# Shaping a minibinder for a NifU domain protein

Our target is the bacterial NIF system FeS cluster assembly NifU N-terminal domain-containing protein.

Target sequence: MAKYPTFLMEPFQNPKNVGEITDPDGVGTVGNASCGDIMQMFIKVNGNRISEATFKTFGCGAAIATSSILTERIKGSTIDEALKISERISKEILSQLPREKIPCFTLATNALKLAIEEYRCKQVEPHQMEEVDFLKKGAKKGR

Starting binder: MSDAKLRELALELARSGKDYRRVIREFAAANGEDPDYVLDEIMDYRERLQEEKPEEFFKRFGN

Backbone model:
Amino acid sequence: MAKYPTFLMEPFQNPKNVGEITDPDGVGTVGNASCGDIMQMFIKVNGNRISEATFKTFGCGAAIATSSILTERIKGSTIDEALKISERISKEILSQLPREKIPCFTLATNALKLAIEEYRCKQVEPHQMEEVDFLKKGAKKGR
Amino acid sequence: MSDAKLRELALELARSGKDYRRVIREFAAANGEDPDYVLDEIMDYRERLQEEKPEEFFKRFGN
């Protein structure tokens, strides 16, 4: 039996998928004003499947650990499968977290949802932005 | 950004109760910096601290 919950110690000490993606297909950034944590999820999509998933965080060990687990589990899945995986992992992990750490996990799942939303909006928004033509993010790199 | 400024930003994020976008925008304006640069710096701060000052990292992020 593991000495510590797997979701906290092992992926906190040795997180996978830390970093950003060059020219990502979606980026989700979420903050928790109560504690000052910030989570970013980056995805690359190929053929409706997540080909790459990475994260950066200014957050606690639970945020690091859960993001490492989540990004590993969603690689290779379709967008819809990734959302279902996120929900399943959410249920599994929340039952094992101290109550004060639950917001740390929701940062990861919320950031993933926003990254997916950005990807889906890019597939529609280029058309809408041509019609509206005033949405700017302040960055030149296709955002 | 210097470590001192990054610690100042981290404190403001933790204490203010404000949305991180507002905190970062105000901090960037106060320091004559680009908000996107400031965001990139704070998002890299945890990883950089872990590599460079592991004892301080554990103290801040290991709870």
């Amino acid at each position: 039996m593991a000495k510590y919950p797997t979701f906290l110690m092992e992926p906190f000490q040795n997180p996978k998928n830390v970093g950003e993606i060059t020219d990502p297909d979606g980026v989700g950034t979420v903050g928790n004003a109560s504690c000052g944590d910030i989570m970013q999820m980056f995805i690359k999509v190929n053929g409706n499947r997540i080909s790459e998933a990475t994260f950066k965080t200014f957050g606690c060990g639970a945020a690091i650990a859960t993001s490492s687990i989540l990004t590993e589990r969603i690689k290779g899945s379709t967008i819809d499968e990734a959302l279902k995986i996120s929900e399943r992992i959410s249920k599994e992990i929340l039952s094992q977290l101290p109550r004060e750490k639950i917001p740390c996990f929701t940062l990861a799942t919320n950031a993933l949802k926003l990254a997916i939303e950005e990807y889906r909006c890019k597939q529609v928004e280029p058309h809408q932005m041509e019609e509206v033509d005033f949405l700017k993010k302040g960055a030149k790199k296709g955002r | 950004m210097s470590d001192a400024k990054l610690r100042e930003l981290a404190l403001e994020l933790a204490r203010s109760g404000k949305d991180y976008r507002r905190v970062i925008r105000e901090f960037a304006a106060a320091n004559g910096e680009d908000p996107d640069y400031v965001l990139d710096e704070i998002m890299d701060y945890r990883e950089r601290l872990q590599e460079e000052k592991p004892e301080e990292f554990f103290k801040r992020f290991g709870n």

Every binding outcome here comes from scoring the interface of a predicted structure, so neither structures nor outcomes are measured.

## 1. Positions 14 and 43

We begin with two binder swaps, Ala14 to Lys in helix 1 and Met43 to Phe in helix 3. Predicted affinity increases sharply. Where alanine hardly reaches the target, Lys14 forms a salt bridge with target Asp37, hydrogen bonds to the Cys35 backbone and lies against Gly36 and Phe58. Phe43 keeps most of methionine's contacts and adds target Phe58, and the binder shifts its pose. Charge pairing and aromatic packing may both help, though we cannot divide the credit. This mutant becomes the working design.

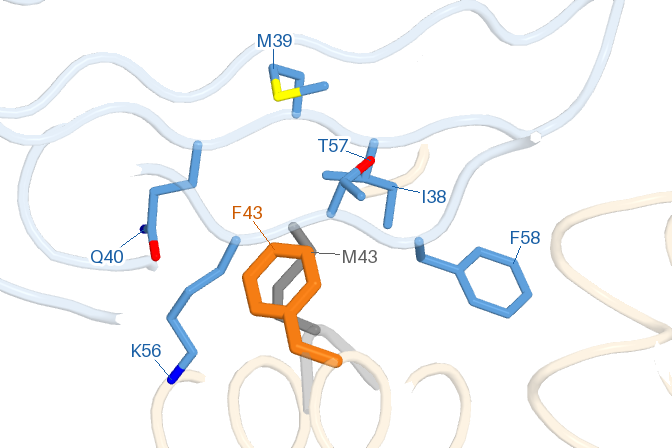
Met43 to Phe, with the old side chain gray, the new one orange, and target residues including Ile38, Lys56 and Phe58 blue. In every panel, a dashed line is a polar contact in that particular model; the description keeps to bonds found in a majority of the models.

## 2. Positions 39 and 42

Now take Leu39 to Phe and Ile42 to Val, both in helix 3. Predicted affinity decreases steeply. The new ring still meets target Ile38 and reaches Thr29 and Gln40, but gives up Leu135, while binder Phe43 loses its own contact with Gln40. Val42 stays against target Phe58. Perhaps the neighboring rings compete for room, or valine fills its space less well. We keep neither swap.

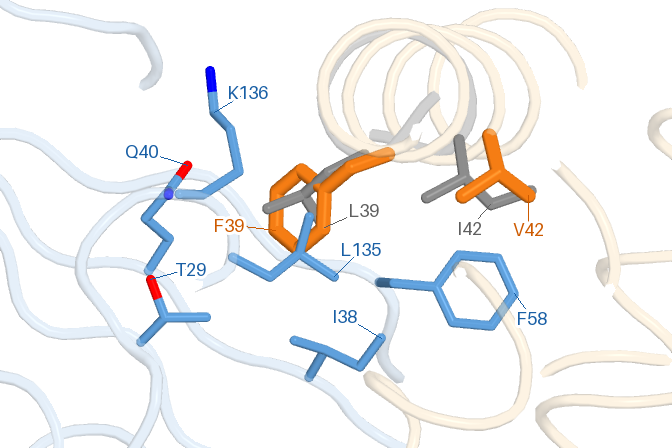
Leu39 to Phe and Ile42 to Val, beside target Thr29, Ile38, Gln40 and Phe58.

## 3. Positions 14 and 36

With Lys14 to Ile and, in helix 3, Asp36 to Gly, predicted affinity decreases. Isoleucine still touches target Phe58, but a hydrocarbon side chain cannot supply the salt bridge to Asp37 or the hydrogen bond to Cys35. That is a plausible cost, although glycine also gives up a contact with target Lys136 and may loosen its helix. The working design stands.

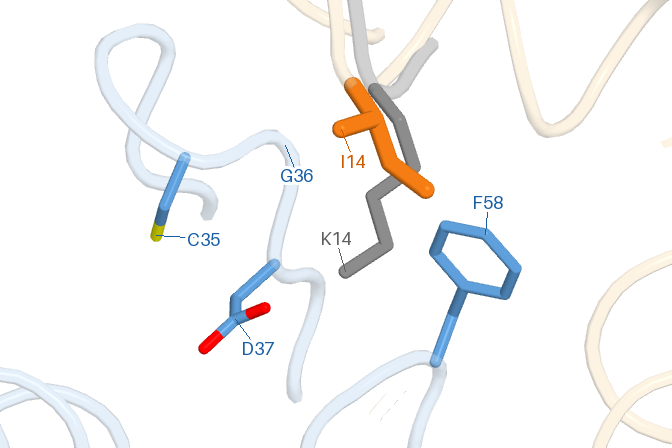
Lys14 to Ile, with target Cys35, Gly36, Asp37 and Phe58.

## 4. Positions 10 and 18

This mutant pairs Ala10 to Val in helix 1 with Lys18 to Asn in the following loop. We see a large decrease in predicted affinity. Position 10 still rests on target Phe58, position 18 still only grazes target Ala33, and binder Lys14 slips off target Gly36. Those contacts explain little, though branched valine may be too bulky here. Both swaps are dropped.

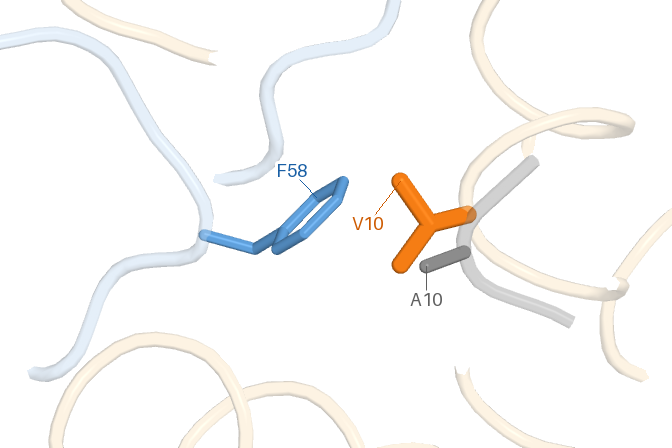
Ala10 to Val, next to target Phe58.

## 5. Positions 39 and 43

Back in helix 3, we have Leu39 to Val and Phe43 to Pro. Predicted affinity decreases greatly, and we set the mutant aside. The original side chains cover target Ile38, with Phe43 extending across Lys56, Thr57 and Phe58. The mutant cannot be placed reliably, so its contacts are unknown. Proline removes the aromatic ring and probably disrupts the helix as well.

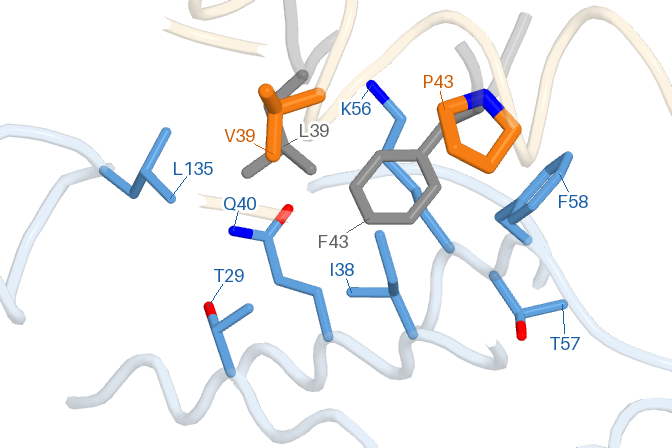
Phe43 to Pro and Leu39 to Val, laid onto the earlier pose near target Ile38, Lys56 and Phe58.

## 6. Position 57

What about Phe57 to Tyr, alone, in helix 4? Predicted affinity is essentially unchanged. Phenylalanine just brushes target Gly59, whereas tyrosine hydrogen bonds to its backbone. A hydroxyl must give up water to make such a bond, which may cancel the gain in this setting. The working design keeps Phe57.

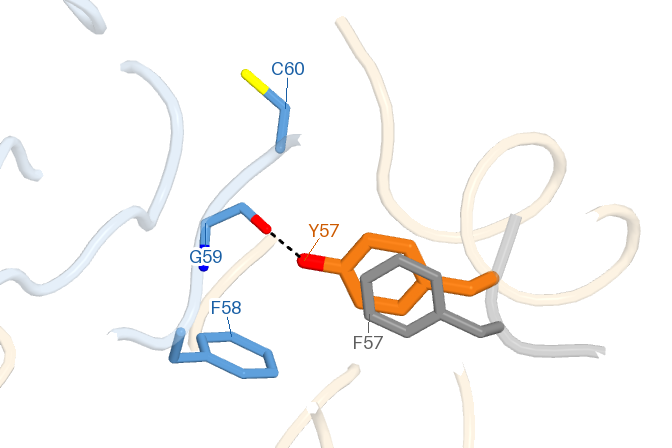
Phe57 to Tyr, with target Phe58, Gly59 and Cys60.

## 7. Position 46

Next comes Arg46 to Ala in helix 3, and predicted affinity holds about level. Alanine keeps the contact with target Phe58 but no longer reaches Thr57 or Ile64, while binder Asn63 settles against target Lys101. The long arginine apparently brings little net benefit. The working design stays as it is.

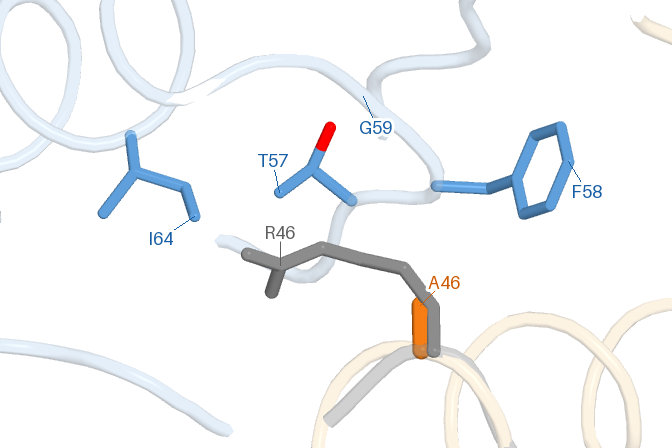
Arg46 to Ala, near target Thr57, Phe58 and Ile64.

## 8. Position 50

One turn along that helix, we have Gln50 to Arg. Predicted affinity increases. Glutamine only skims target Phe12 and Ile64; arginine lies against both, touches Pro15, and hydrogen bonds to the backbone of Phe12 and Gln13. Its long stem and hydrogen-donating tip seem suited to this mix of nonpolar side chains and backbone carbonyls.

The pose shifts too, bringing binder Phe57 onto target Phe58 and Gly59, while binder Arg46 leaves target Ile64. Arg50 joins the working design.

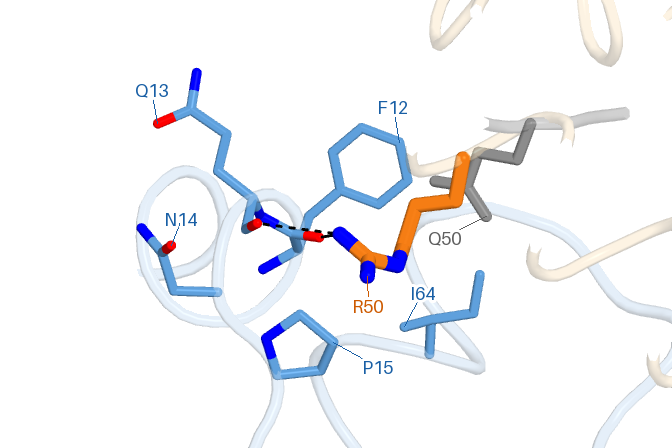
Gln50 to Arg, among target Phe12, Gln13, Pro15 and Ile64.

## 9. Positions 46 and 57

Arg46 to Ala and Phe57 to Tyr now return together, with Arg50 in place. The result is an increase in predicted affinity, and both are carried forward. Arg46 gives up a hydrogen bond to the backbone of target Gly59, and Tyr57 makes one instead. Arg50 moves its backbone bonding from target Phe12 to Thr57, and the binder's own Phe58 meets target Phe12 and Ile64.

Remember that each swap alone is neutral on the earlier design. Alanine may free room for its neighbors, but we cannot tell whether the gain needs the pairing, Arg50, or both.

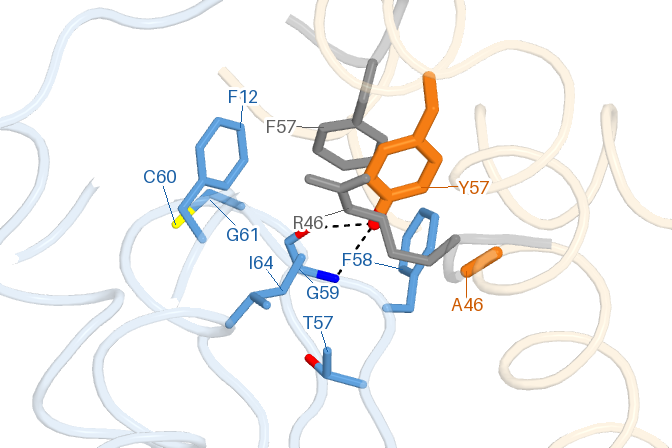
Arg46 to Ala and Phe57 to Tyr, with target Phe12, Thr57, Phe58, Gly59 and Ile64.

## 10. Positions 39 and 50

Consider Leu39 to Ser with Arg50 to Gly. Predicted affinity decreases sharply, and neither is kept. In the working design, Leu39 covers target Ile38, while Arg50 links target Thr57 and Ile64. No dependable pose emerges for the mutant. Such small residues probably strip contacts from both sites and make helix 3 less stable.

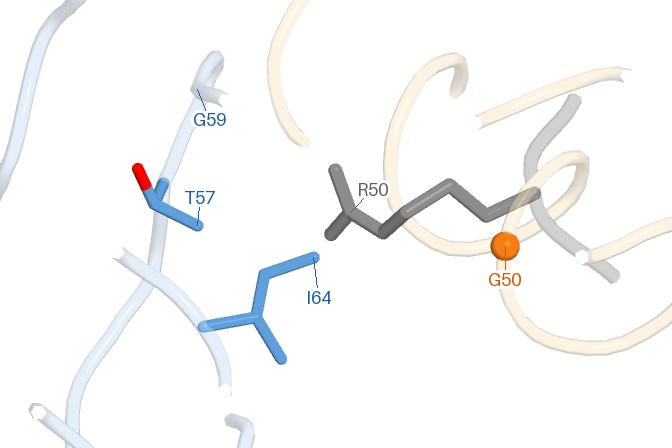
Arg50 to Gly, with target Thr57, Gly59 and Ile64.

## 11. Positions 43 and 62

Here Phe43 to Tyr comes with Gly62 to Ile in the binder's tail. Predicted affinity shows a large decrease. Tyrosine keeps the ring's contacts and even hydrogen bonds to target Gln40, and position 62 stays at the fringe. However, binder Tyr57 loses target Phe58, and binder Phe58 loses target Ile64. Burying a hydroxyl may be costly, or replacing flexible glycine may disturb helix 4. We discard the pair.

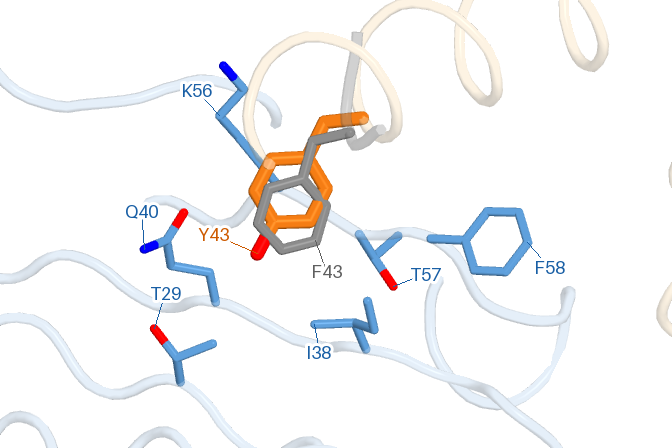
Phe43 to Tyr, against target Ile38, Gln40, Lys56 and Phe58.

## 12. Positions 25 and 43

When Arg25 to Trp in helix 2 accompanies Phe43 to Thr, predicted affinity decreases. Neither residue at 25 makes lasting contact with the target. Threonine touches and hydrogen bonds to target Lys56 but abandons Ile38, Gln40, Thr57 and Phe58. The likelier cause is that a small polar group cannot replace broad nonpolar coverage. The working design stands.

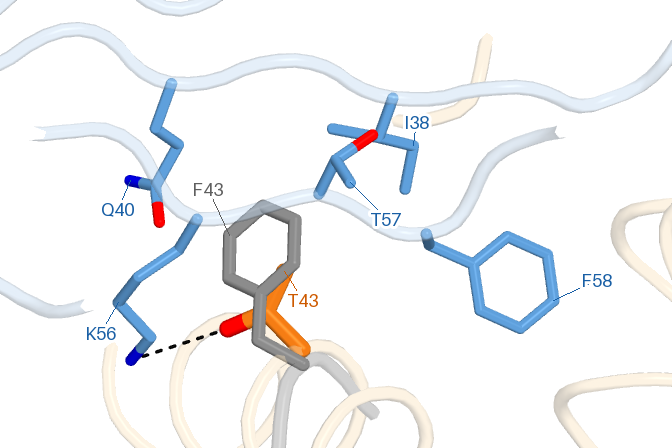
Phe43 to Thr, with target Ile38, Lys56 and Phe58.

## 13. Positions 21 and 58

Our next mutant carries Arg21 to Pro in helix 2 and Phe58 to Val in helix 4. Predicted affinity decreases heavily. The binder's Phe58 spans target Phe12, Gly61 and Ile64, whereas valine scarcely reaches Phe12. The pose shifts, and binder Arg50 lets go of target Thr57 and Ile64. Losing the ring could explain this, but proline, without any regular target contact, may also distort its helix. Neither swap stays.

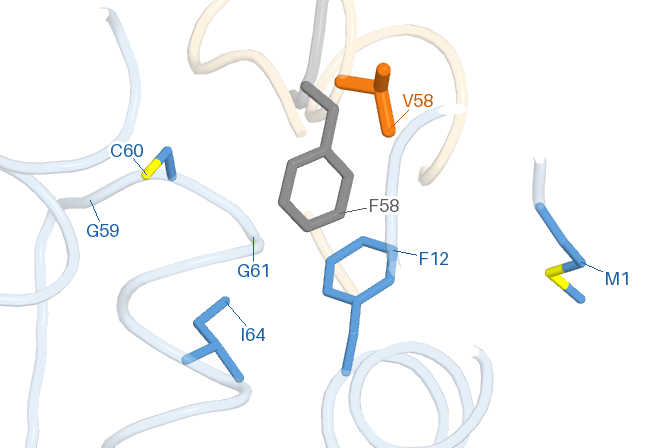
Binder Phe58 to Val, near target Phe12, Gly61 and Ile64.

## 14. Position 63

At the binder's C terminus, Asn63 to Gln leaves predicted affinity about the same. Both residues hydrogen bond to target Lys101 through their own backbone, so a slightly longer side chain presumably matters little. We retain Asn63.

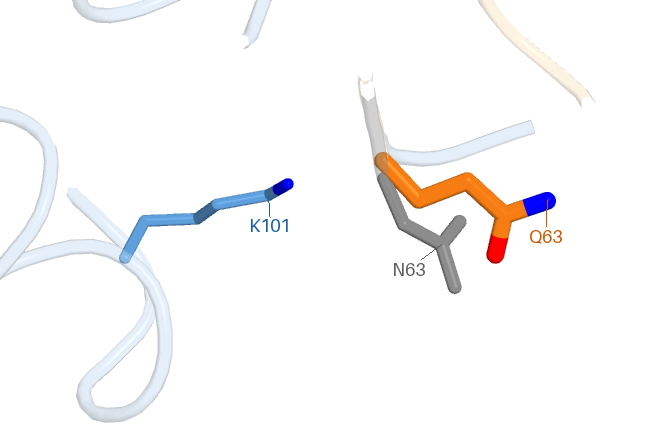
Asn63 to Gln, beside target Lys101.

## 15. Positions 18 and 43

Now look at Lys18 to Arg with Phe43 to Leu. Predicted affinity hardly moves. Position 18 remains at the edge of target Ala33. Leucine reaches the same target residues as phenylalanine, although binder Ile42 loses touch with target Phe58. This suggests that nonpolar bulk of a suitable shape can serve at 43 without being aromatic. The working design is unchanged.

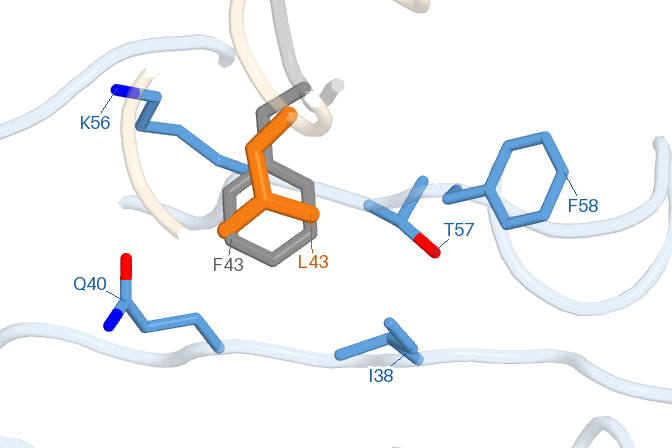
Phe43 to Leu, against target Ile38, Gln40, Lys56 and Phe58.

## 16. Position 17

In the loop after helix 1, we have Gly17 to Ile. There is no appreciable change in predicted affinity. Either residue only brushes target Ala33, so the added hydrophobic surface seems to find nothing to cover. Glycine stays.

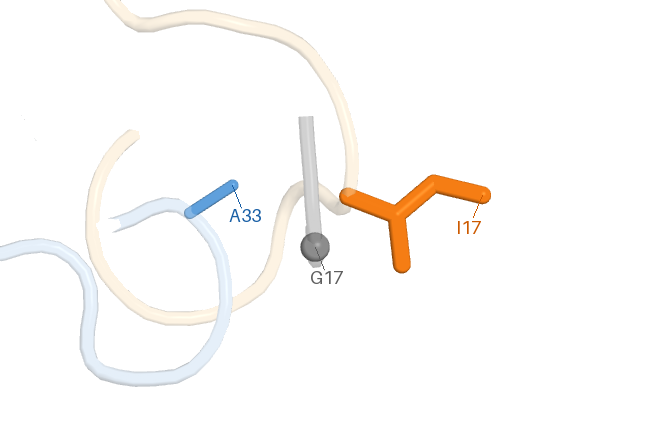
Gly17 to Ile, near target Ala33.

## 17. Positions 10 and 21

Combine Ala10 to Met with Arg21 to Phe, and predicted affinity decreases. Methionine sits against target Phe58, as alanine does, and Phe21 gains a contact with target Leu135 that arginine lacks here. The contacts alone do not explain the loss. As with valine, crowding at position 10 is a reasonable guess. We keep neither swap.

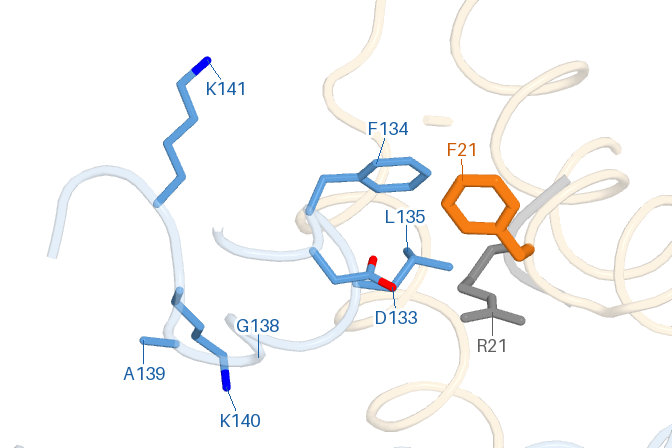
Arg21 to Phe, with target Asp133, Phe134 and Leu135.

## 18. Positions 10 and 63

With Ala10 to Gly and Asn63 to His, predicted affinity stays roughly level. Glycine largely withdraws from target Phe58. Histidine trades the backbone bond to target Lys101 for a hydrogen bond to Asp37 and contacts with Cys35, Cys60 and Cys104. The swaps may offset each other, or both may be harmless. Neither is adopted.

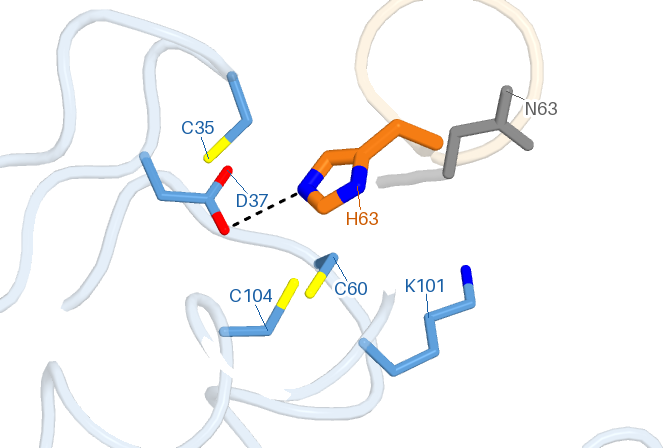
Asn63 to His, among target Cys35, Asp37, Cys60, Lys101 and Cys104.

## 19. Positions 13 and 36

Take Leu13 to Gln in helix 1 with Asp36 to Tyr. Predicted affinity is much as before. Glutamine preserves leucine's contacts with target Ile38 and Phe58 and hydrogen bonds to the Gly36 backbone. Binder Tyr36 reaches target Asp133 and Leu135, where aspartate has no steady partner, but binder Phe43 loses target Phe58. The added contacts apparently bring no net gain, and the working design stands.

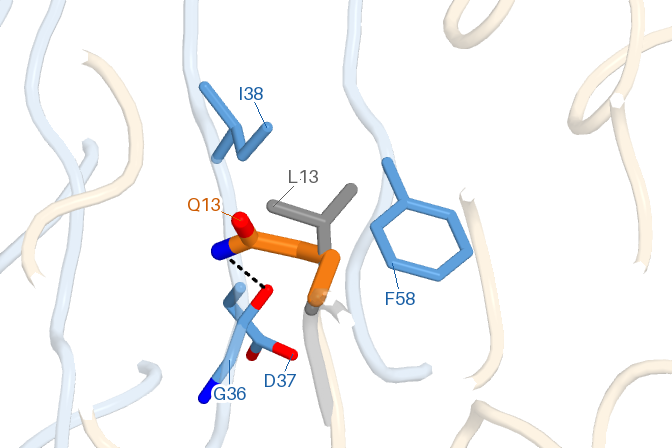
Leu13 to Gln, with target Gly36, Ile38 and Phe58.

## What this target wants from a binder

The best design overall is mutant 9, which carries Lys14, Phe43, Ala46, Arg50 and Tyr57. Its predicted affinity is far above the start's, and its interface is modelled with confidence.

Its sequence: MSDAKLRELALELKRSGKDYRRVIREFAAANGEDPDYVLDEIFDYAERLREEKPEEYFKRFGN

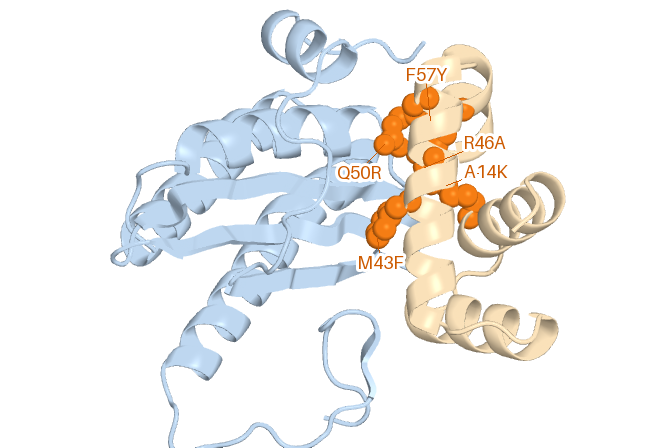
The whole final complex, with the target pale blue, the binder pale orange and side chains that differ from the start as orange spheres.

The predictions favor a nonpolar face over the target's strand residues Ile38 and Phe58. Binder Leu13, Tyr20, Leu39, Ile42 and Phe61 contribute to it, along with a large hydrophobic residue at 43, either Phe or Leu. Position 10 appears to need a small side chain. Nearby, the binder's Phe58 offers a broad ring to target Phe12 and Ile64.

Around that face, they favor well-placed polar groups: Lys14 for target Asp37, Arg50 for the target backbone near Ile64, and Tyr57 for target Gly59, in company with a small Ala46. Of the gains, only Arg50's is isolated by a single swap.

They disfavor proline in the helices, extra bulk at 10, polar residues at 43, replacing Leu39, and trimming binder positions 50 or 58, though each warning rests on paired swaps. Extra contacts at the rim bring no clear predicted benefit, so preserve the central packing first, and judge each new hydrogen bond together with its neighbors.